A nanobody against a Haladaptatus universal stress protein

This site poses a mixed chemical problem. Serines and acidic side chains, which are comfortable in water, lie beside a phenylalanine, a leucine and the small alanines of a helix. A binder has to cover the greasy parts without stranding the polar groups it buries along the way. The target is a universal stress protein from an unclassified Haladaptatus, possibly just one domain of it, and the binder is a nanobody. All structures and binding outcomes here are computed, not measured.

Target sequence: MRILVAIDSSECSFTALSYALDLYEMGGVELDVVHVTDFKTDATEALVAKAREMLADAGIDTEPEVVTNLGLDTPKASVRVGQRIVELATERGADQIVVGRHGETGMLEKIILGSTSETVVKGAEIPVTVIPA

Starting nanobody: QVQLVESGGGLVQPGRSLRLSCAASGYPISNYVMAWYRQAPGKQRELVASIFGDGSAYYADSVKGRFTISRDNGKNTVYLQMNSLKPEDTAVYYCNVLGSDYWGQGTQVTVSS

This is the structural model for those sequences.
Amino acid sequence: MRILVAIDSSECSFTALSYALDLYEMGGVELDVVHVTDFKTDATEALVAKAREMLADAGIDTEPEVVTNLGLDTPKASVRVGQRIVELATERGADQIVVGRHGETGMLEKIILGSTSETVVKGAEIPVTVIPA
Amino acid sequence: QVQLVESGGGLVQPGRSLRLSCAASGYPISNYVMAWYRQAPGKQRELVASIFGDGSAYYADSVKGRFTISRDNGKNTVYLQMNSLKPEDTAVYYCNVLGSDYWGQGTQVTVSS
Repeated sequence: MRILVAIDSSECSFTALSYALDLYEMGGVELDVVHVTDFKTDATEALVAKAREMLADAGIDTEPEVVTNLGLDTPKASVRVGQRIVELATERGADQIVVGRHGETGMLEKIILGSTSETVVKGAEIPVTVIPA
Repeated sequence: QVQLVESGGGLVQPGRSLRLSCAASGYPISNYVMAWYRQAPGKQRELVASIFGDGSAYYADSVKGRFTISRDNGKNTVYLQMNSLKPEDTAVYYCNVLGSDYWGQGTQVTVSS
């Protein structure tokens, strides 16, 4: 089983990574950890460093991947990120996508599901696991 | 309606310490990676430190070993303990939700003889 985990600066995305690592430790799981963003920033470095530490603690030496070049087919960044996550899952032959319930912007809106996660759930043709904070 | 308010800045001599605070309102900071940035005159804003939910922290190389980020989720407040201050630490310091457009108004730190 191959699981694609998408992380961002939300705590629930790192809880999602922790959940996927628990599945990995049960056996029979391969993990692809990605951070999908329009542009790399100092925040990107911090997020990757944290994810690398979590993978290393689980005995995984694979680097988290930063994915950019999201295209311009929608003005809303969270939708672009979500669409790219779905595309990556197909390209990588993922069996499951694991994401946090809220992204970086869900903090302001009293909503059940963040815009990135909503885009992934609506667009994916494979199981999506949505992890709360 | 998210508000971040920094405080604790001031004028200090090299080698001294300051503790910055960032009071957040509108949302619990426990849901987000919190960060301190700084911007010196004529420079771009740069990440100084960030703190994750499990208490682990990321530091820029220029402050590693001298600065400590922490938070108190009960007070919805993030701290930056700045020790062994140098003139090159002179900047406006901003609290931020990492990777977002939510910024405080900043607090000035000036390290000068």

Numbering runs sequentially along each chain, with no antibody scheme; CDR1 to CDR3 are the nanobody's binding loops. Every change is made in the nanobody, starting from the best design so far, called the current lead.

1. Problem: The first mutant has isoleucine in place of Tyr27 in CDR1 and leucine in place of Tyr102 in CDR3. Both tyrosines rest against the target's Leu108, and Tyr27 also hydrogen-bonds to its backbone. Could these changes boost affinity? Solution: Yes, predicted binding improves, and the mutant becomes the current lead. Neither new residue holds a steady contact with the target, so the contacts do not explain the gain. The tyrosines' hold on Leu108 appears dispensable.

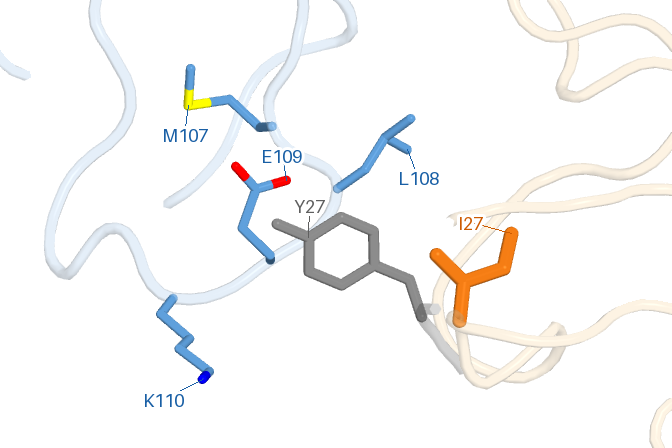
Isoleucine in place of Tyr27 near target Met107 and Leu108, with the old side chain gray, the new one orange and target residues blue. The close-ups each come from a single predicted structure, whose polar contacts are dashed; a bond that most other predictions lack is treated as absent in the text.

2. Problem: Arginine goes in place of Asn31 and glutamine in place of Val33 in CDR1, with aspartate in place of Phe52 in CDR2. On the target, Asn31 grazes Glu11 and Ala133, Val33 sits against Ser9, and Phe52 lies on Phe14 and Lys50. Does this raise binding? Solution: It doesn't; predicted binding falls sharply, and no reliable pose emerges. Aspartate might pair with Lys50, but it cannot cover Phe14 as a ring does, which is one plausible cause among three changes.

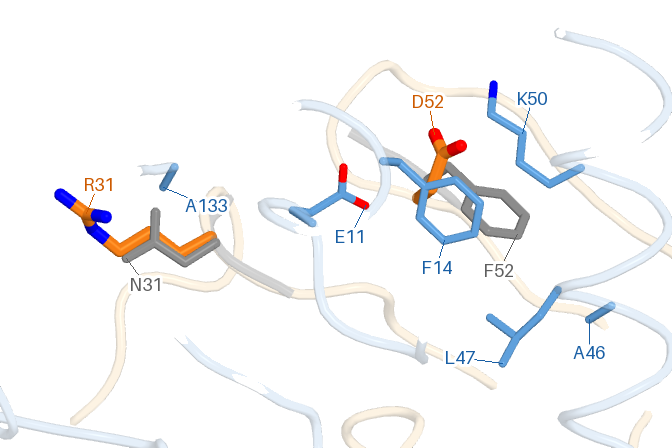
Arginine in place of Asn31 and aspartate in place of Phe52, overlaid on the lead's pose near target Glu11, Phe14 and Lys50.

3. Problem: This mutant has methionine in place of Tyr32, which brushes the target's Glu11, Met107 and Glu109, and tyrosine in place of Val33, which rests on target Ser9. Does the pair undermine what the current lead does well? Solution: Yes, badly: the model no longer places the nanobody with confidence. Tyrosine may be too bulky for valine's spot, or position 32 may need its ring.

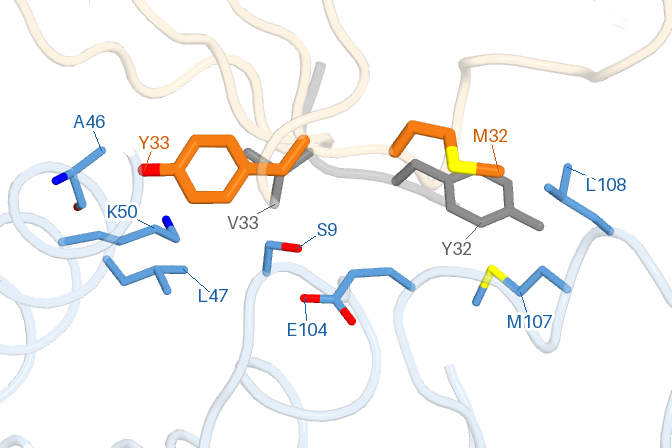
Tyrosine in place of Val33 and methionine in place of Tyr32, with target Ser9, Leu47 and Met107.

4. Problem: Methionine in place of Tyr32 now comes with leucine in place of Phe52, the ring on the target's Phe14 and Lys50. Is this a stronger binder than the current lead, or a weaker one? Solution: A much weaker one, by prediction, with no dependable pose. Both replacements are hydrophobic, so greasiness alone seems insufficient. A flat aromatic face may matter at either position or both.

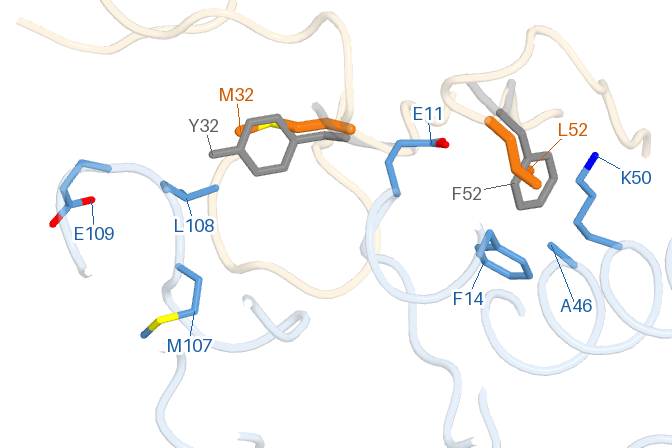
Leucine in place of Phe52 and methionine in place of Tyr32, overlaid on the lead's pose near target Phe14, Lys50 and Met107.

5. Problem: CDR2 takes tyrosine in place of Phe52 and alanine in place of Gly53. Phe52 covers the target's Phe14 and Lys50, while the backbone of Gly53 hydrogen-bonds to target Glu11. Could these small additions boost affinity? Solution: No, they likely reduce it greatly, and the pose becomes uncertain. Only a hydroxyl and a methyl are added, which suggests a tight fit here or a loop shape that needs glycine.

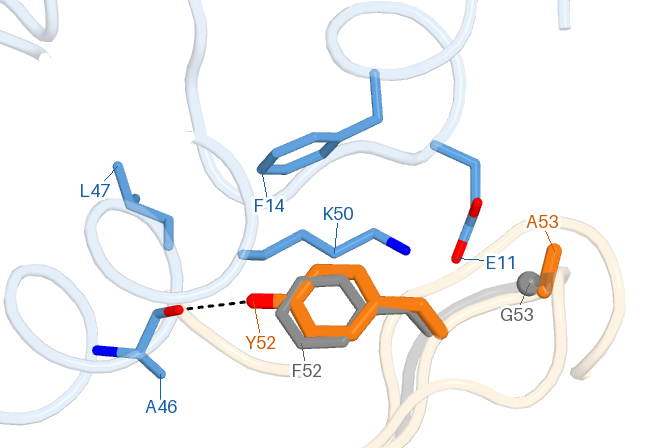
Tyrosine in place of Phe52 and alanine in place of Gly53, beside target Glu11, Phe14 and Lys50.

6. Problem: Here we have arginine in place of Gly26 in CDR1, asparagine in place of Phe52 and glutamine in place of Asp54 in CDR2. Gly26 has no steady target contact, Phe52 rests on the target's Phe14 and Lys50, and Asp54 forms a salt bridge with that lysine. Say whether binding rises. Solution: It doesn't; it is computed to drop steeply, with no trustworthy pose. Losing both the ring and the negative charge beside Lys50 is the likeliest reason.

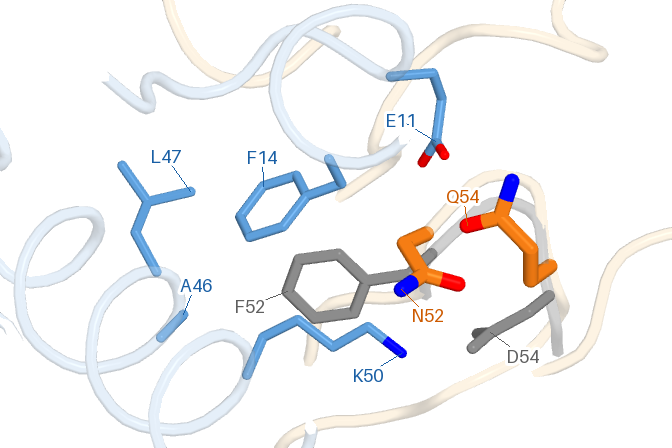
Asparagine in place of Phe52 and glutamine in place of Asp54, overlaid on the lead's pose near target Phe14 and Lys50.

7. Problem: This mutant has tryptophan in place of Tyr32 and, in CDR3, lysine in place of Gly99. Tyr32 only skims the target's Glu11, Met107 and Glu109, as Gly99 does Ser9, Ala43 and Glu104. Do the changes undermine the current lead? Solution: No, they build on it in the prediction, and both carry forward. Trp32 lies against the target's Ser10, Gly103, Gly106 and Met107. Lys99 runs along His35, Ala43 and Glu104 and hydrogen-bonds to Thr37 and Thr44. Elsewhere, the nanobody's Val33 gains contact with target Phe14, and its Val97 and Ser100 with Met107, while its Tyr58 loses a hydrogen bond to Glu45. Both larger side chains probably fill underused space, though their shares of the gain are unknown.

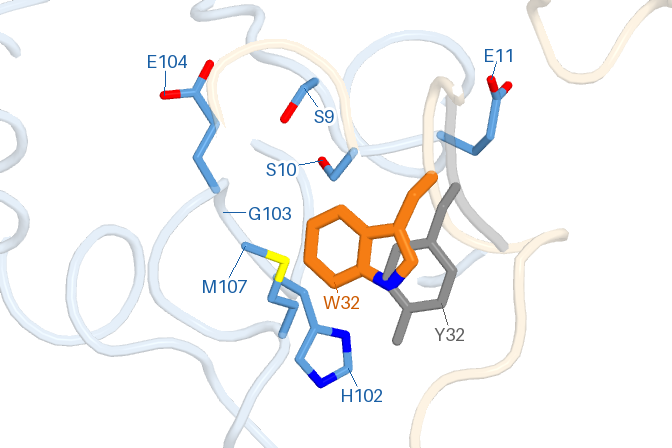
Tryptophan in place of Tyr32, with target Ser9, Ser10, Gly103 and Met107.

8. Problem: Histidine goes in place of Asn31, now hydrogen-bonded backbone to backbone with the target's Glu11, and tyrosine in place of Asp54, the salt-bridge partner of target Lys50. Which describes the mutant better, stronger or weaker? Solution: Far weaker, according to the model, which finds no convincing pose. Histidine could in principle keep a backbone bond, whereas tyrosine cannot keep a salt bridge, so suspicion leans toward position 54.

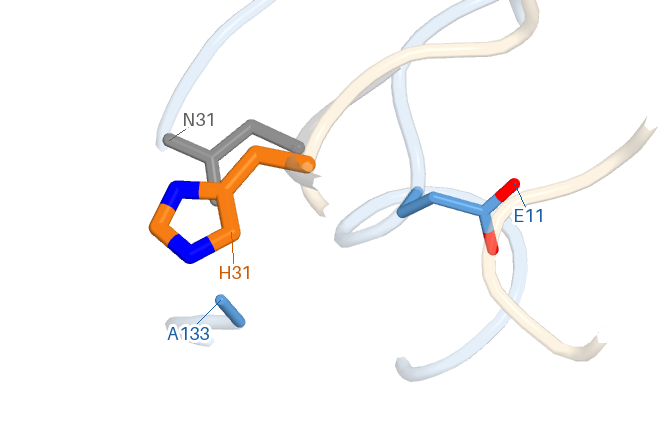
Histidine in place of Asn31, overlaid on the lead's pose near target Glu11 and Ala133.

9. Problem: The changes are aspartate in place of Asn31, glycine in place of Ser100 and tyrosine in place of Leu102. Asn31 bonds to the backbone of the target's Glu11. In CDR3, Ser100 touches target Met107, and Leu102 has come to rest on Met107 and Leu108. Could this set boost affinity? Solution: Yes, it likely does, and the mutant becomes the current lead. Asp31 keeps the backbone bond, but Gly100 and the restored Tyr102 make no steady contact, and Trp32 loses touch with target Gly106. The contacts leave this improvement unexplained.

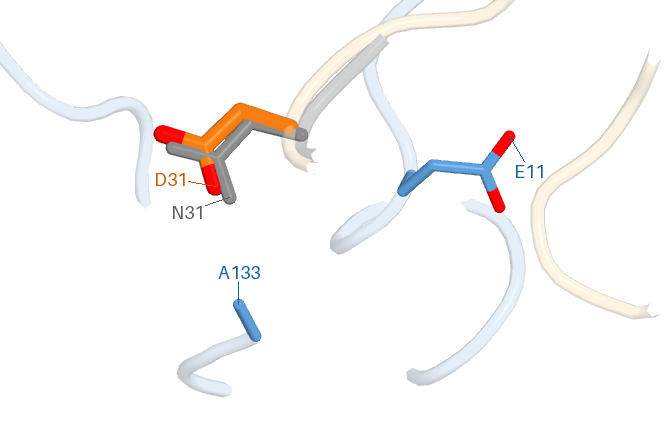
Aspartate in place of Asn31, beside target Glu11 and Ala133.

10. Problem: This mutant carries asparagine in place of Ser50 in CDR2, glutamate in place of Phe52 and methionine in place of Lys99. On the target, Ser50 grazes Ala46, Phe52 covers Phe14 and Lys50, and Lys99 lies along His35 and Ala43 while bonding to Thr37 and Thr44. Does binding go up? Solution: It doesn't; the prediction is far worse, with no settled pose. Methionine has much of lysine's reach but lacks the amino group to bond with the threonines. The missing ring at 52 could matter just as much.

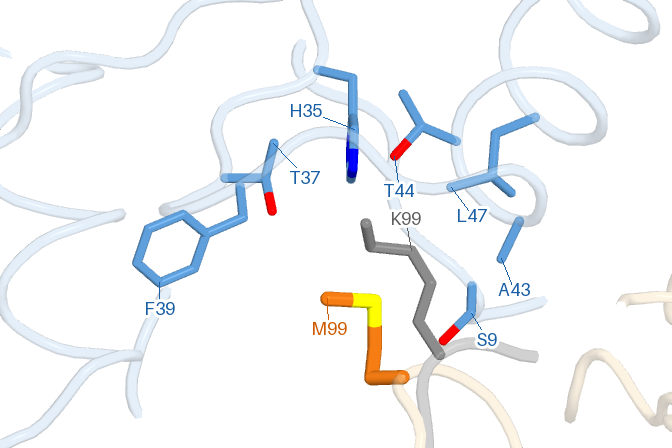
Methionine in place of Lys99, overlaid on the lead's pose near target His35, Thr37, Ala43 and Thr44.

11. Problem: We now have threonine in place of Val33, asparagine in place of Ser56 in CDR2 and alanine in place of Leu98 in CDR3. Val33 and Leu98 both hydrogen-bond through their backbones to the target's Ser9. Val33 also touches Ser9 and Phe14, Leu98 sits on Ala43 and Leu47, and Ser56 bonds to Lys50. Is the current lead undermined? Solution: Yes, severely, in the model, which cannot dock the mutant reliably. Threonine adds polarity and alanine removes bulk, so together they may erode the nonpolar contact around those backbone bonds.

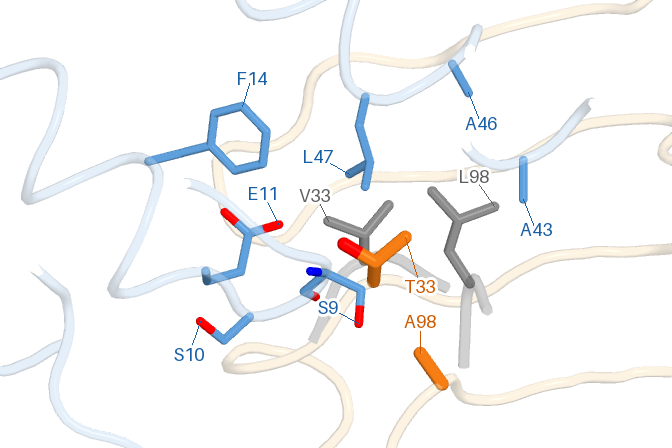
Threonine in place of Val33 and alanine in place of Leu98, overlaid on the lead's pose near target Ser9, Phe14, Ala43 and Leu47.

12. Problem: Serine goes in place of Asp31, backbone partner of the target's Glu11, and lysine in place of Leu98, which bonds to target Ser9 and leans on Ala43 and Leu47. Stronger binder or weaker? Solution: A much weaker one is expected, and its pose is unresolved. Burying a charge against alanine and leucine is costly, making lysine the likelier cause, though serine is not cleared.

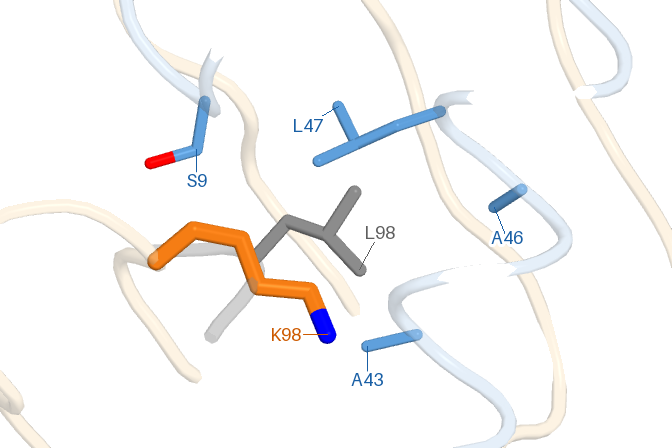
Lysine in place of Leu98, overlaid on the lead's pose near target Ser9, Ala43 and Leu47.

13. Problem: This mutant has glutamate in place of Val33, which contacts the target's Ser9 and Phe14, and asparagine in place of Gly53, whose backbone bonds to target Glu11. Could they boost affinity? Solution: No, they likely cut it heavily, leaving no credible pose. Glutamate would bring an acid to a nonpolar contact near Glu11, and asparagine, like alanine earlier, may crowd the glycine's position.

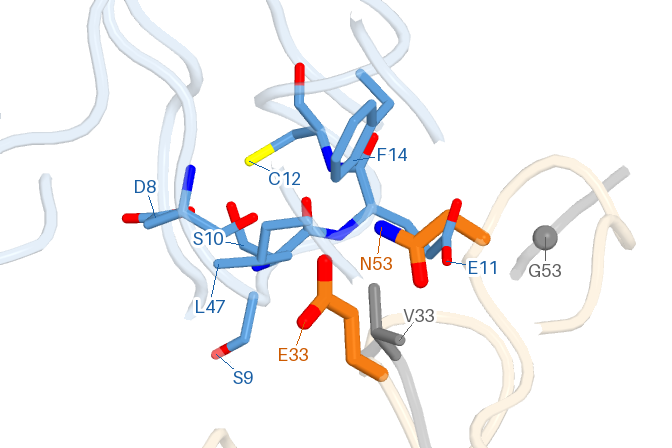
Glutamate in place of Val33 and asparagine in place of Gly53, overlaid on the lead's pose near target Ser9, Glu11 and Phe14.

14. Problem: Methionine goes in place of Phe52, on the target's Phe14 and Lys50, and arginine in place of Leu98, on its Ala43 and Leu47. Say whether this raises binding. Solution: It doesn't; modelled binding is far lower, and no pose is well supported. Long, flexible side chains probably fit these spots less well than the originals, and arginine also brings charge to a greasy patch.

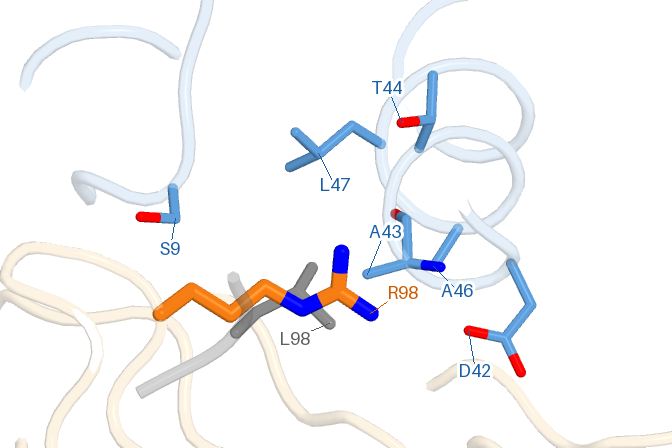
Arginine in place of Leu98, overlaid on the lead's pose near target Ser9, Asp42, Ala43 and Leu47.

15. Problem: The changes are alanine in place of Trp32, asparagine in place of Asp54 and proline in place of Ser56. Trp32 now lies over the target's Ser9 and Ser10, while the other two engage its Lys50. Does this undermine the current lead? Solution: Yes, the predicted loss is large, and the pose is in doubt. The mutant gives up a broad ring, a charge and a hydroxyl at once, and any of them could be responsible.

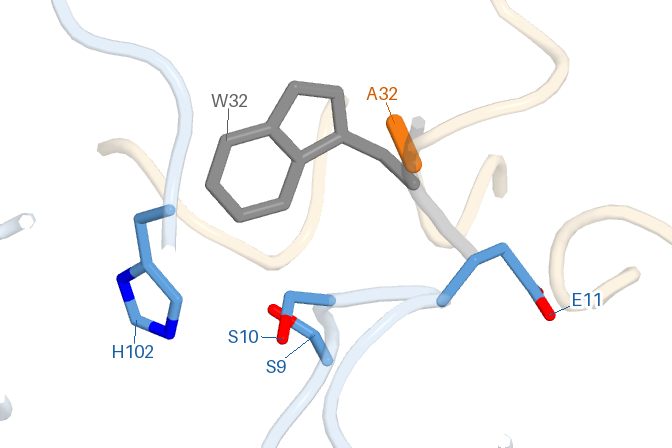
Alanine in place of Trp32, overlaid on the lead's pose near target Ser9, Ser10 and Glu11.

16. Problem: This mutant has leucine in place of Ser50, which just reaches the target's Ala46, and asparagine in place of Leu98, which bonds to target Ser9 and rests on Ala43 and Leu47. Is it stronger or weaker than the current lead? Solution: Far weaker, by prediction. Leu50 does settle on the target's Ala43 and Ala46, and Phe52 picks up Leu47, but Asn98 merely brushes Ser9. The nanobody's Val33, Tyr58 and Lys99 also lose their packing against Phe14, Glu45 and Ala43, respectively. New contact at 50 apparently cannot replace what leucine supplies at 98, and may itself shift the fit.

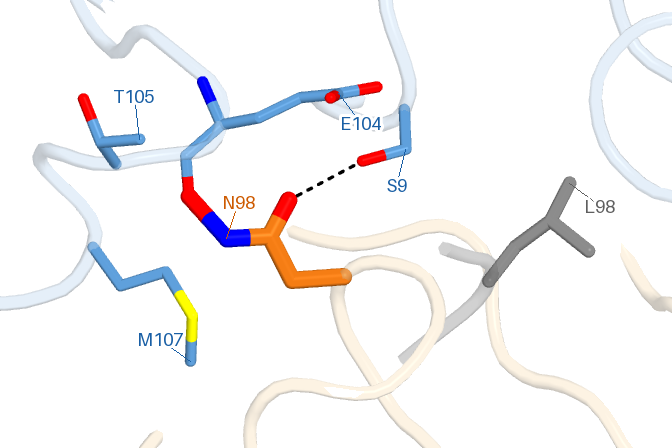
Asparagine in place of Leu98, with the lead overlaid on the mutant's pose near target Ser9, Glu104 and Met107.

The best design overall is mutant 9, which has a confidently modelled interface and is predicted to bind far better than the starting nanobody. It carries Ile27, Asp31, Trp32, Lys99 and Gly100, with position 102 back to tyrosine.

Final nanobody: QVQLVESGGGLVQPGRSLRLSCAASGIPISDWVMAWYRQAPGKQRELVASIFGDGSAYYADSVKGRFTISRDNGKNTVYLQMNSLKPEDTAVYYCNVLKGDYWGQGTQVTVSS

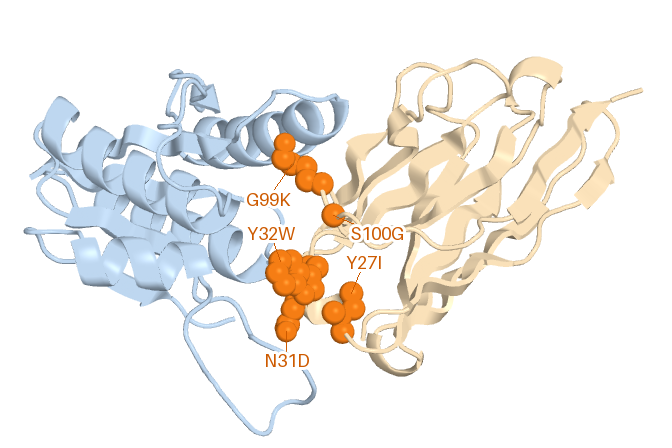
The final complex, with the target pale blue, the nanobody pale orange and side chains that differ from the start as orange spheres.

What does this target want? No change was tested alone, so these preferences are inferences. The predictions favor backbone hydrogen bonds to the target's Ser9 and Glu11, supplied by nanobody positions 31, 33, 53 and 98, with glycine kept at 53. Around them they favor well-fitted nonpolar side chains: Val33 and Phe52 against Phe14, Leu98 against Ala43 and Leu47, and a broad Trp32 over Ser9 and Ser10.

Polar groups are favored where they have partners: Asp54 and Ser56 at the target's Lys50, and Lys99 reaching Thr37 and Thr44. The nanobody's Tyr58 and framework Leu47, neither of them varied, complete the contact with the target helix from Asp42 to Ala49. Contact with target Met107 and Leu108 appears optional.

The predictions argue against polar or charged side chains at 33 and 98, extra bulk at 33 or 53, and losing the ring at 32 or the negative charge at 54. They also favor leaving Phe52 alone, since every mutant that replaces it, even with tyrosine, is predicted to bind far worse.